User: The target is a DUF6228 family protein from Variovorax paradoxus, possibly just one domain of it.

Target sequence: MGEFVVTSEREAKLRFHSRRYQRQGSLVSYDVTLEGHRFSATARVGNSELGTSPVVLFNQMVAEPSGWEGEKSWAALDGEMSMAATTDSLGHVNLEVNLDPRDGPPEWYVRLTMVLEVGSLEQLAAKAGAFFGQQEVRP

Starting minibinder sequence: DPLIEEIIRYLEIARREYRRRPSRYVELLIEALEEAVEEYNELSRSGRMTRKPRDRLEYKFEVLKKNVEEVLRND

Structure prediction before any mutation:
Amino acid sequence: MGEFVVTSEREAKLRFHSRRYQRQGSLVSYDVTLEGHRFSATARVGNSELGTSPVVLFNQMVAEPSGWEGEKSWAALDGEMSMAATTDSLGHVNLEVNLDPRDGPPEWYVRLTMVLEVGSLEQLAAKAGAFFGQQEVRP
Amino acid sequence: DPLIEEIIRYLEIARREYRRRPSRYVELLIEALEEAVEEYNELSRSGRMTRKPRDRLEYKFEVLKKNVEEVLRND
């Protein structure tokens, strides 16, 4: 499984891809690409052992399928990516994705809001778990 | 500034724990806290300790602080 893709109904895409591993097989970093109408941005996101992966956010959302008050969120330890999720009464999840890369000038920021169906969250969480839980077997 | 004082305090706590009971996890915590100090100093020296970089550093520190506290609780 080479990538994990979250797609909204308006064809916006959030892609997690290009996993990088250290010598003993633990995930060190990955790339995240946000794609929209005539727009594409890619940032490298660290996978710190001291932090968490996006899987925690998807699992939190799946745990409350009838919705929640306020915002559920996740951020990379160094802040180069964050996500925030809110719900509405129609069974939608509004996922705000922020990319704020730390790898130096020029500085840029991207914010994109995607709409997801609550009914898709279990599959998304399973795919996220597969992507972030996979260890590389070295040749 | 209370932020840098707290970061340094937790760095010293982690270093003391490493001397008492070395572990890879505590070594990683020390390295991350050292990076946080370096980031603070660079932002301060450059005059770029504005709202967004400060918020990111505070978030990183809150995560590291909880990790240090959990190590101490499990000792």

Where does the binder sit?

Reply: Its second and third helices lie against a site made mostly of loops. There the target presents hydrophobic Leu50 and Leu77, acidic Glu49, Asp78 and Asp100, and basic Arg102. All structures and binding effects here are model predictions, and experiments might show otherwise. Each variant mutates the binder and is compared with the parent, the best design so far.

User: What happens with Leu29Phe and Arg56Gln?

Reply: The modelled interaction gets much weaker. In the parent, Leu29 rests against target Leu50, and Arg56 forms a salt bridge with target Asp100. The variant cannot be placed reliably, so the effects of added bulk and lost charge remain unclear.

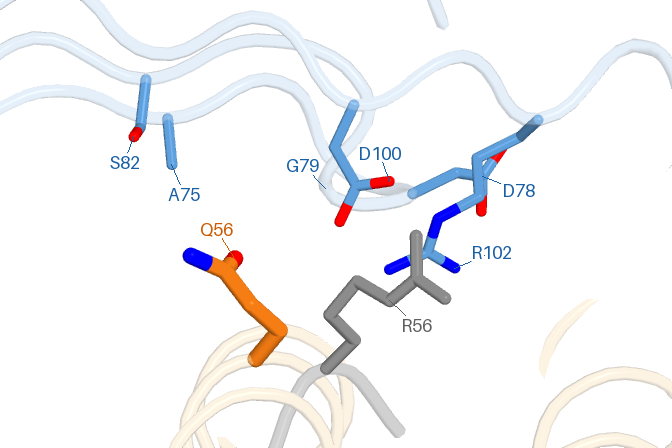
Arg56Gln near target Asp100 and Arg102, with the old side chain gray, the new one orange and target residues blue. The close-ups each come from a single predicted structure, whose polar contacts are dashed; the text goes by what most predictions agree on, which may be fewer bonds.

User: And Ala32Arg with Leu64Phe?

Reply: They are expected to reduce affinity sharply. Arg32 reaches target Leu50 and pairs with Asp78, while Phe64 touches the target's Leu50 and Leu77. Binder Arg56 shifts away from target Gly79. The added contacts do not explain the loss, though crowding is possible.

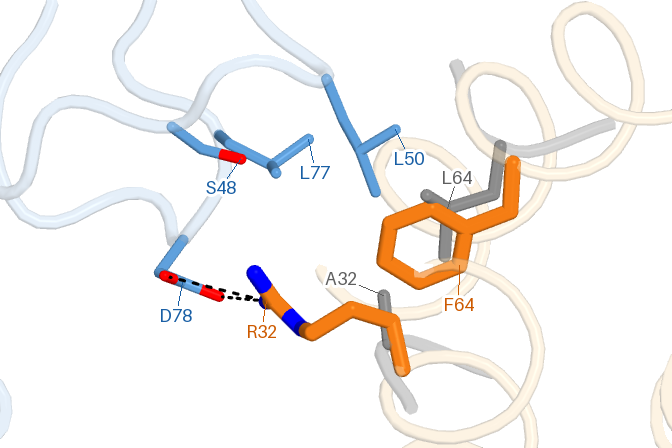
Ala32Arg and Leu64Phe beside target Leu50, Leu77 and Asp78.

User: What about Glu31Ala?

Reply: Predicted affinity is essentially unchanged, so the parent stays. Neither side chain at this second-helix position keeps in contact with the target.

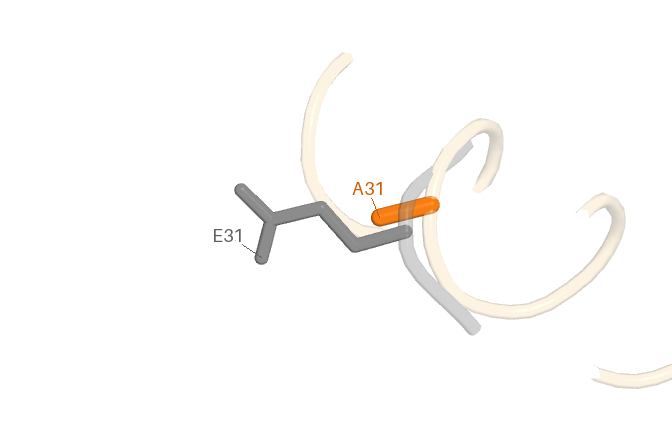
Glu31Ala, with no target residue close enough to draw.

User: Does Glu17Gln matter?

Reply: The modelled interaction stays about the same, and the mutation is dropped. This first-helix position has no lasting target contact, charged or neutral.

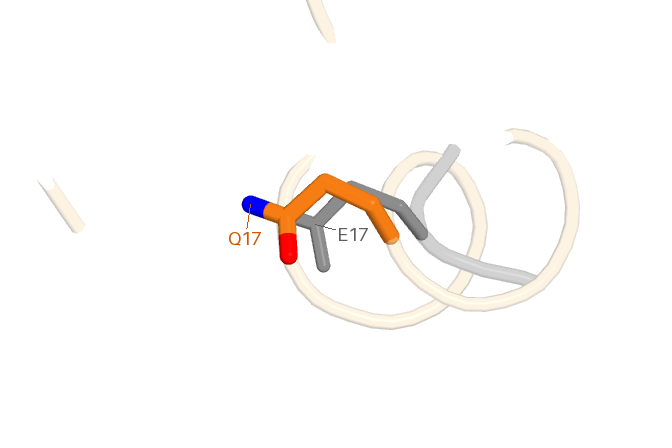
Glu17Gln, with no target residue near enough to show.

User: How do Pro53Lys and Arg56Lys fare?

Reply: They are expected to enhance affinity, and this variant becomes the parent. On the third helix, Lys53 forms a salt bridge with target Glu107, where proline had no steady partner. Lys56 keeps the bridge to target Asp100, adds a hydrogen bond to its backbone, and avoids arginine's close approach to the like-charged target Arg102. Either mutation could supply the gain.

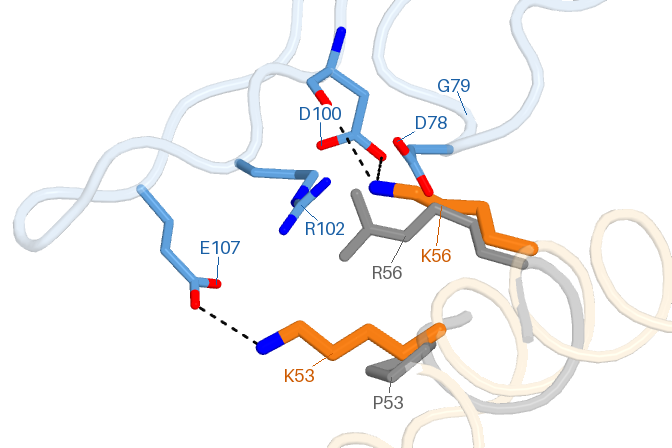
Pro53Lys and Arg56Lys with target Asp100, Arg102 and Glu107.

User: What does Lys60Leu do?

Reply: The modelled interaction gets far weaker, with no dependable binding pose. Lys60 lays its hydrocarbon stem against target Leu77 and pairs its charged tip with Asp78. Leucine offers only the hydrophobic part, suggesting that the salt bridge matters.

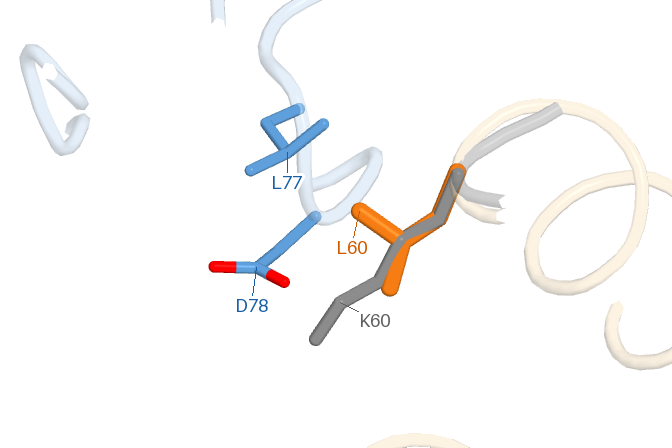
Lys60Leu, overlaid on the parent's pose, by target Leu77 and Asp78.

User: What about Tyr25Leu with Leu29Trp?

Reply: This pair is expected to reduce affinity. Both original side chains pack against target Leu50. Trp29 still does, but Leu25 only grazes it, so the larger neighbour may not compensate for the lost tyrosine ring.

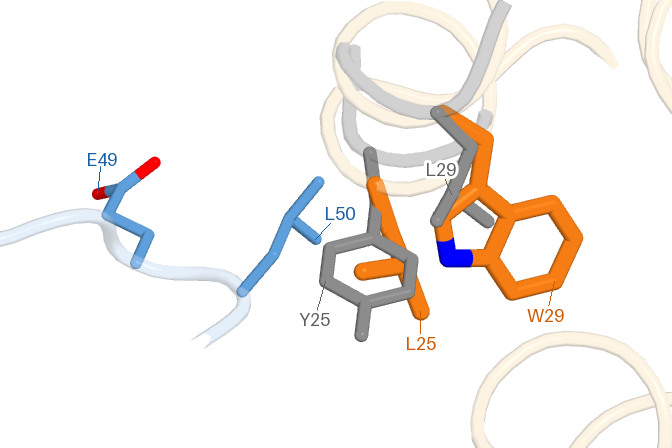
Tyr25Leu and Leu29Trp near target Glu49 and Leu50.

User: And Leu64Val?

Reply: The modelled interaction gets much weaker. The shorter valine hardly reaches target Leu50, and hydrogen bonds from binder Tyr59 and Asn67 to the target backbone at Ala75 and Leu50, respectively, disappear. Leu64 may help seat the whole third helix.

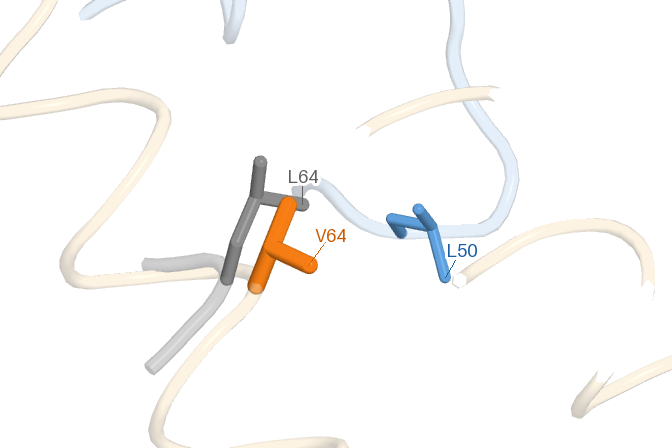
Leu64Val beside target Leu50.

User: What comes of Leu28Phe and Lys52Gly?

Reply: Together they are expected to reduce affinity greatly, and the binder's position becomes uncertain. In the parent, Leu28 fits against target Glu49 and Leu50, and Lys52 pairs with target Asp100. The larger ring could fit poorly, while glycine removes a charge and tends to loosen helices.

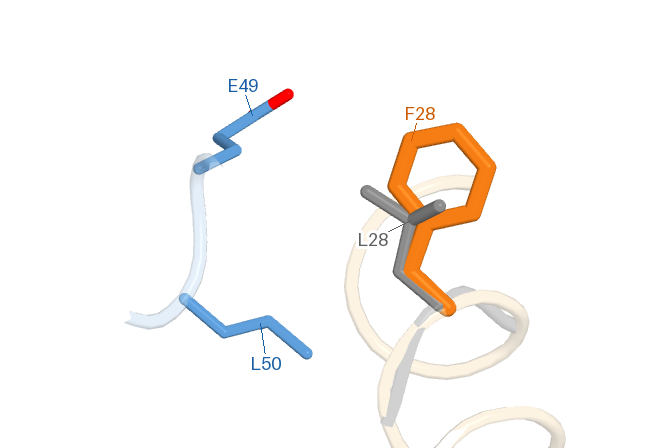
Leu28Phe, superimposed on the parent's pose, near target Glu49 and Leu50.

User: How about Lys52Glu with Lys56Arg?

Reply: The modelled interaction gets considerably weaker. Glu52 loses the salt bridge to target Asp100, as its reversed charge would suggest. Arg56 keeps its own bridge, but trades the backbone hydrogen bond at target Asp100 for one at Asp78 and again approaches Arg102. Both mutations may contribute.

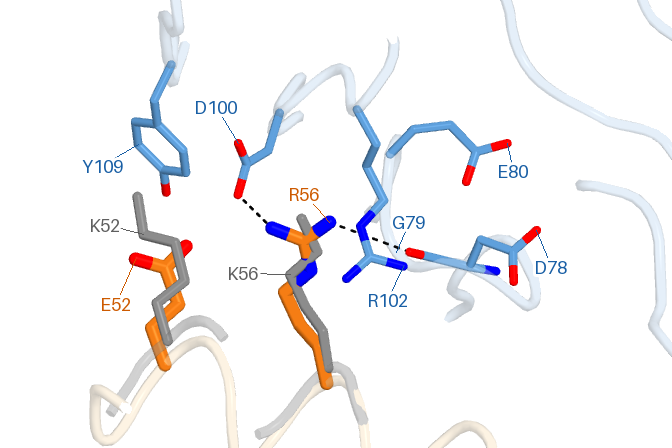
Lys52Glu and Lys56Arg around target Asp78, Asp100 and Arg102.

User: What does Leu64Ile do?

Reply: It is expected to reduce affinity sharply. Like valine, isoleucine only brushes target Leu50, and binder Asn67 loses its hydrogen bond there. Isoleucine is the same size as leucine but branches nearer the backbone, so shape seems to matter.

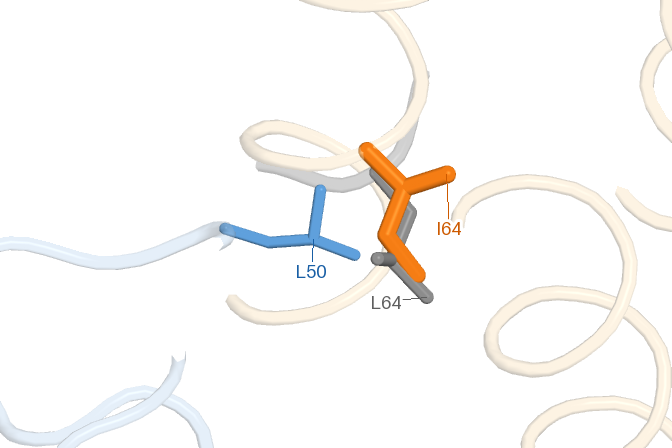
Leu64Ile next to target Leu50.

User: And Lys52Arg?

Reply: The modelled interaction gets stronger, making this the new parent. Arg52 keeps the salt bridge to target Asp100 and also packs against that residue, as binder Lys56 now does. Arginine's broad, flat tip probably fits this spot more closely while preserving the charge.

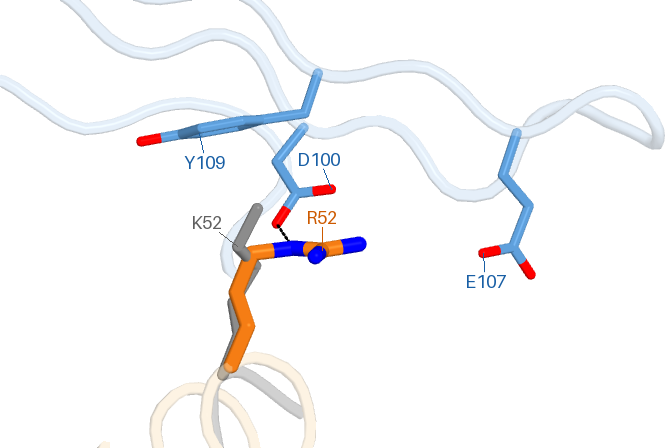
Lys52Arg with target Asp100, Glu107 and Tyr109.

User: What happens with Asn67Phe?

Reply: It is expected to reduce affinity. Phenylalanine touches target Leu50 but cannot replace asparagine's hydrogen bond to its backbone, and binder Leu64 loses contact with that leucine. The ring apparently gives less than it costs.

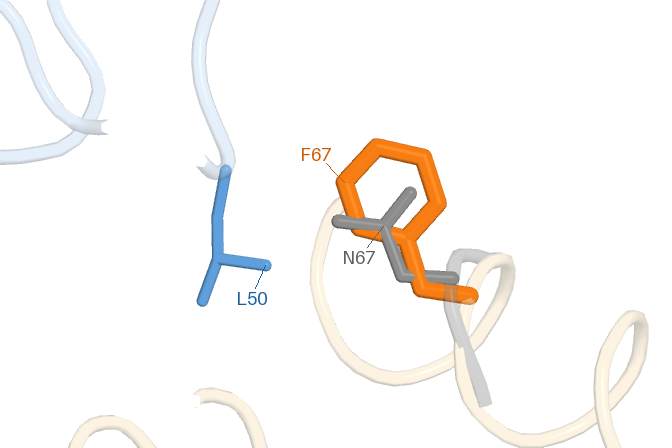
Asn67Phe beside target Leu50.

User: What about Arg24Lys with Ala32Met?

Reply: The modelled interaction gets far weaker. Lys24 fails to keep arginine's salt bridge with target Glu49. Met32 reaches the target's Leu50 and Leu77, but binder Leu64 and Asn67 lose their hold on Leu50. Lysine's shorter reach or crowding by methionine could be responsible.

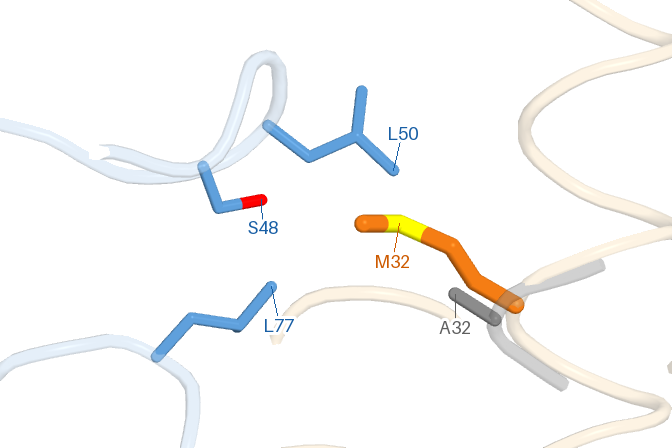
Ala32Met near target Leu50 and Leu77.

User: And Lys60Val with Asn67Leu?

Reply: These are expected to reduce affinity greatly, and no trustworthy pose emerges. Their nonpolar side chains can supply neither the salt bridge to target Asp78 nor the hydrogen bond to target Leu50, which may explain the loss.

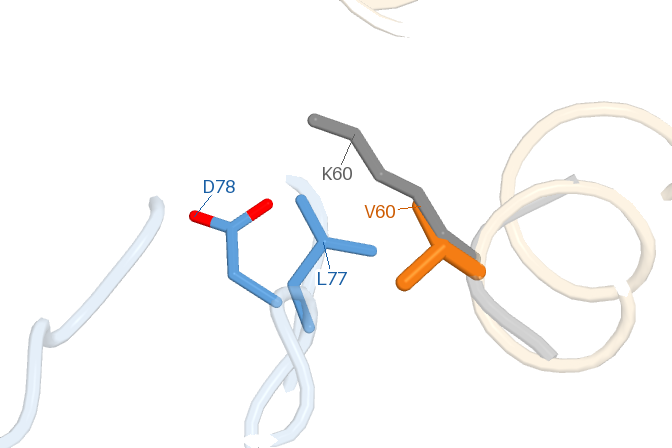
Lys60Val, laid over the parent's pose, by target Leu77 and Asp78.

User: How do Ala32Trp and Lys60His fare?

Reply: The modelled interaction gets much weaker, leaving the pose unresolved. Tryptophan adds bulk where alanine just skims target Leu50. Histidine, shorter than lysine and mostly neutral, is probably a poor partner for target Asp78.

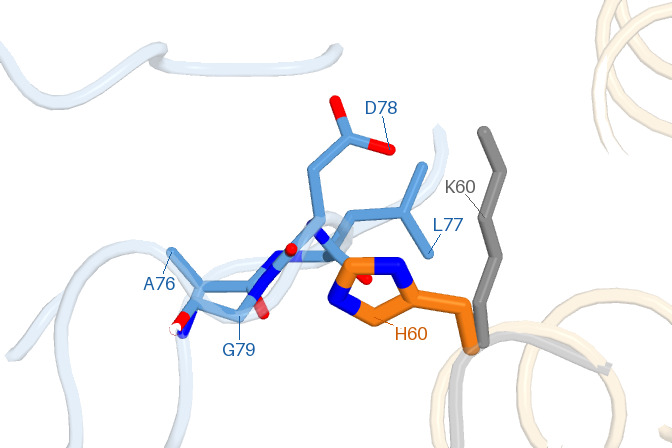
Lys60His, placed on the parent's pose, near target Leu77 and Asp78.

User: What about Lys60His with Lys56Arg?

Reply: This combination is expected to reduce affinity steeply, again without a reliable pose. It replaces the lysines that pair with target Asp78 and Asp100. The starting design docks with Arg56, so losing Lys60 is the likelier cause, though it is not isolated here.

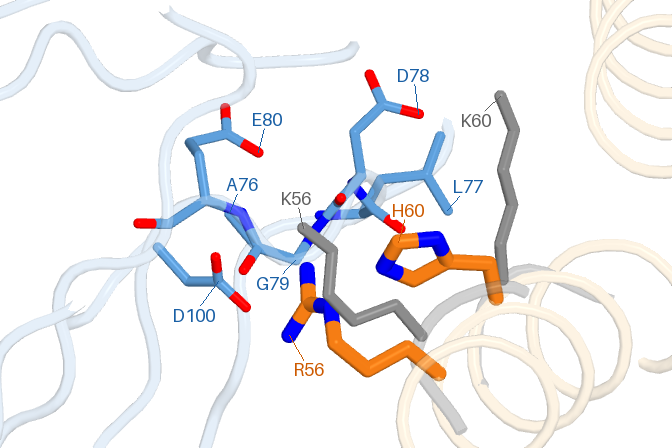
Lys56Arg and Lys60His, overlaid on the parent's pose, near target Asp78 and Asp100.

User: And Glu35Asp with Asn67His?

Reply: The modelled interaction gets stronger, and both mutations are kept. His67 preserves the hydrogen bond to the backbone of target Leu50 and adds packing against it. Asp35 forms a salt bridge with target Arg102, where glutamate had no steady contact, though it also nears the like-charged Asp78. Binder Glu39 pairs with target Arg102 too, and binder Arg52 now touches target Tyr109. The credit cannot be divided between the mutations.

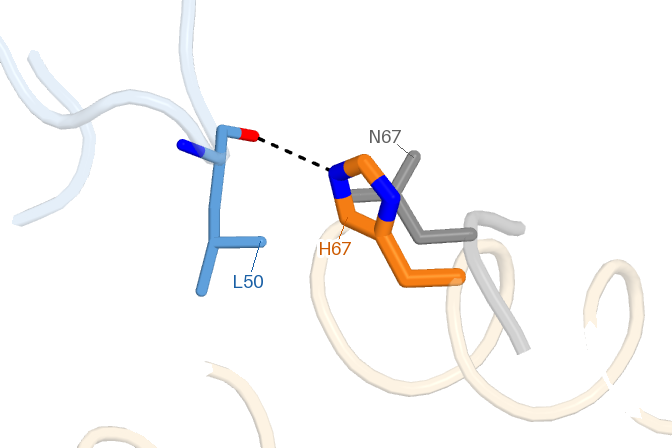
Asn67His beside target Leu50.

User: Which design is best overall?

Reply: That last variant, which carries Glu35Asp, Lys52Arg, Pro53Lys, Arg56Lys and Asn67His. Its interface is confidently modelled, and its predicted affinity is far above that of the starting design.

Final sequence: DPLIEEIIRYLEIARREYRRRPSRYVELLIEALEDAVEEYNELSRSGRMTRRKRDKLEYKFEVLKKHVEEVLRND

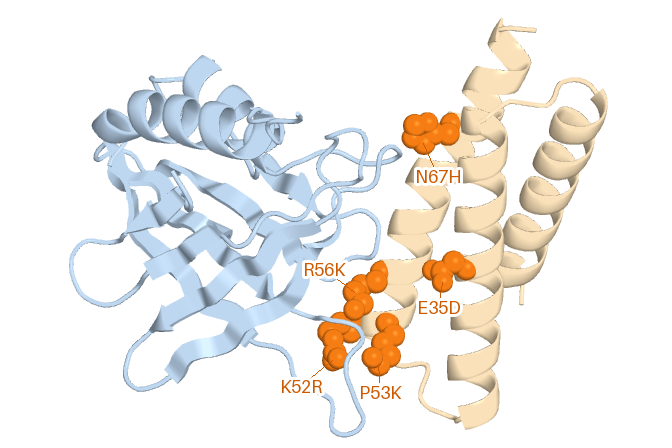
The final complex, with the target pale blue, the binder pale orange and side chains that differ from the start as orange spheres.

User: So what does this target want from a binder?

Reply: The predictions favor a snug hydrophobic fit around target Leu50, provided by binder Tyr25, Leu28, Leu29 and especially Leu64. Position 67 does best with a side chain that can hydrogen bond to that leucine's backbone. Binder Tyr59 and Val63 cover target Ala75 and Leu77.

Around this patch, they favor complementary charges. Binder Lys60 pairs with target Asp78, Arg52 and Lys56 with Asp100, Lys53 with Glu107, and Arg24 with Glu49, while binder Asp35 and Glu39 meet target Arg102. The support is most direct for Lys60 and Arg52, which are tested by single mutations.

They argue against valine or isoleucine at 64, phenylalanine at 67, and losing the positive charge at 60. Variants that enlarge 28, 29 or 32, or give up the positive charge at 52, also fare poorly, though each carries a second mutation. Even the parent's like-for-like replacements deserve checking, because predicted affinity here seems to depend on reach and shape as well as chemical class.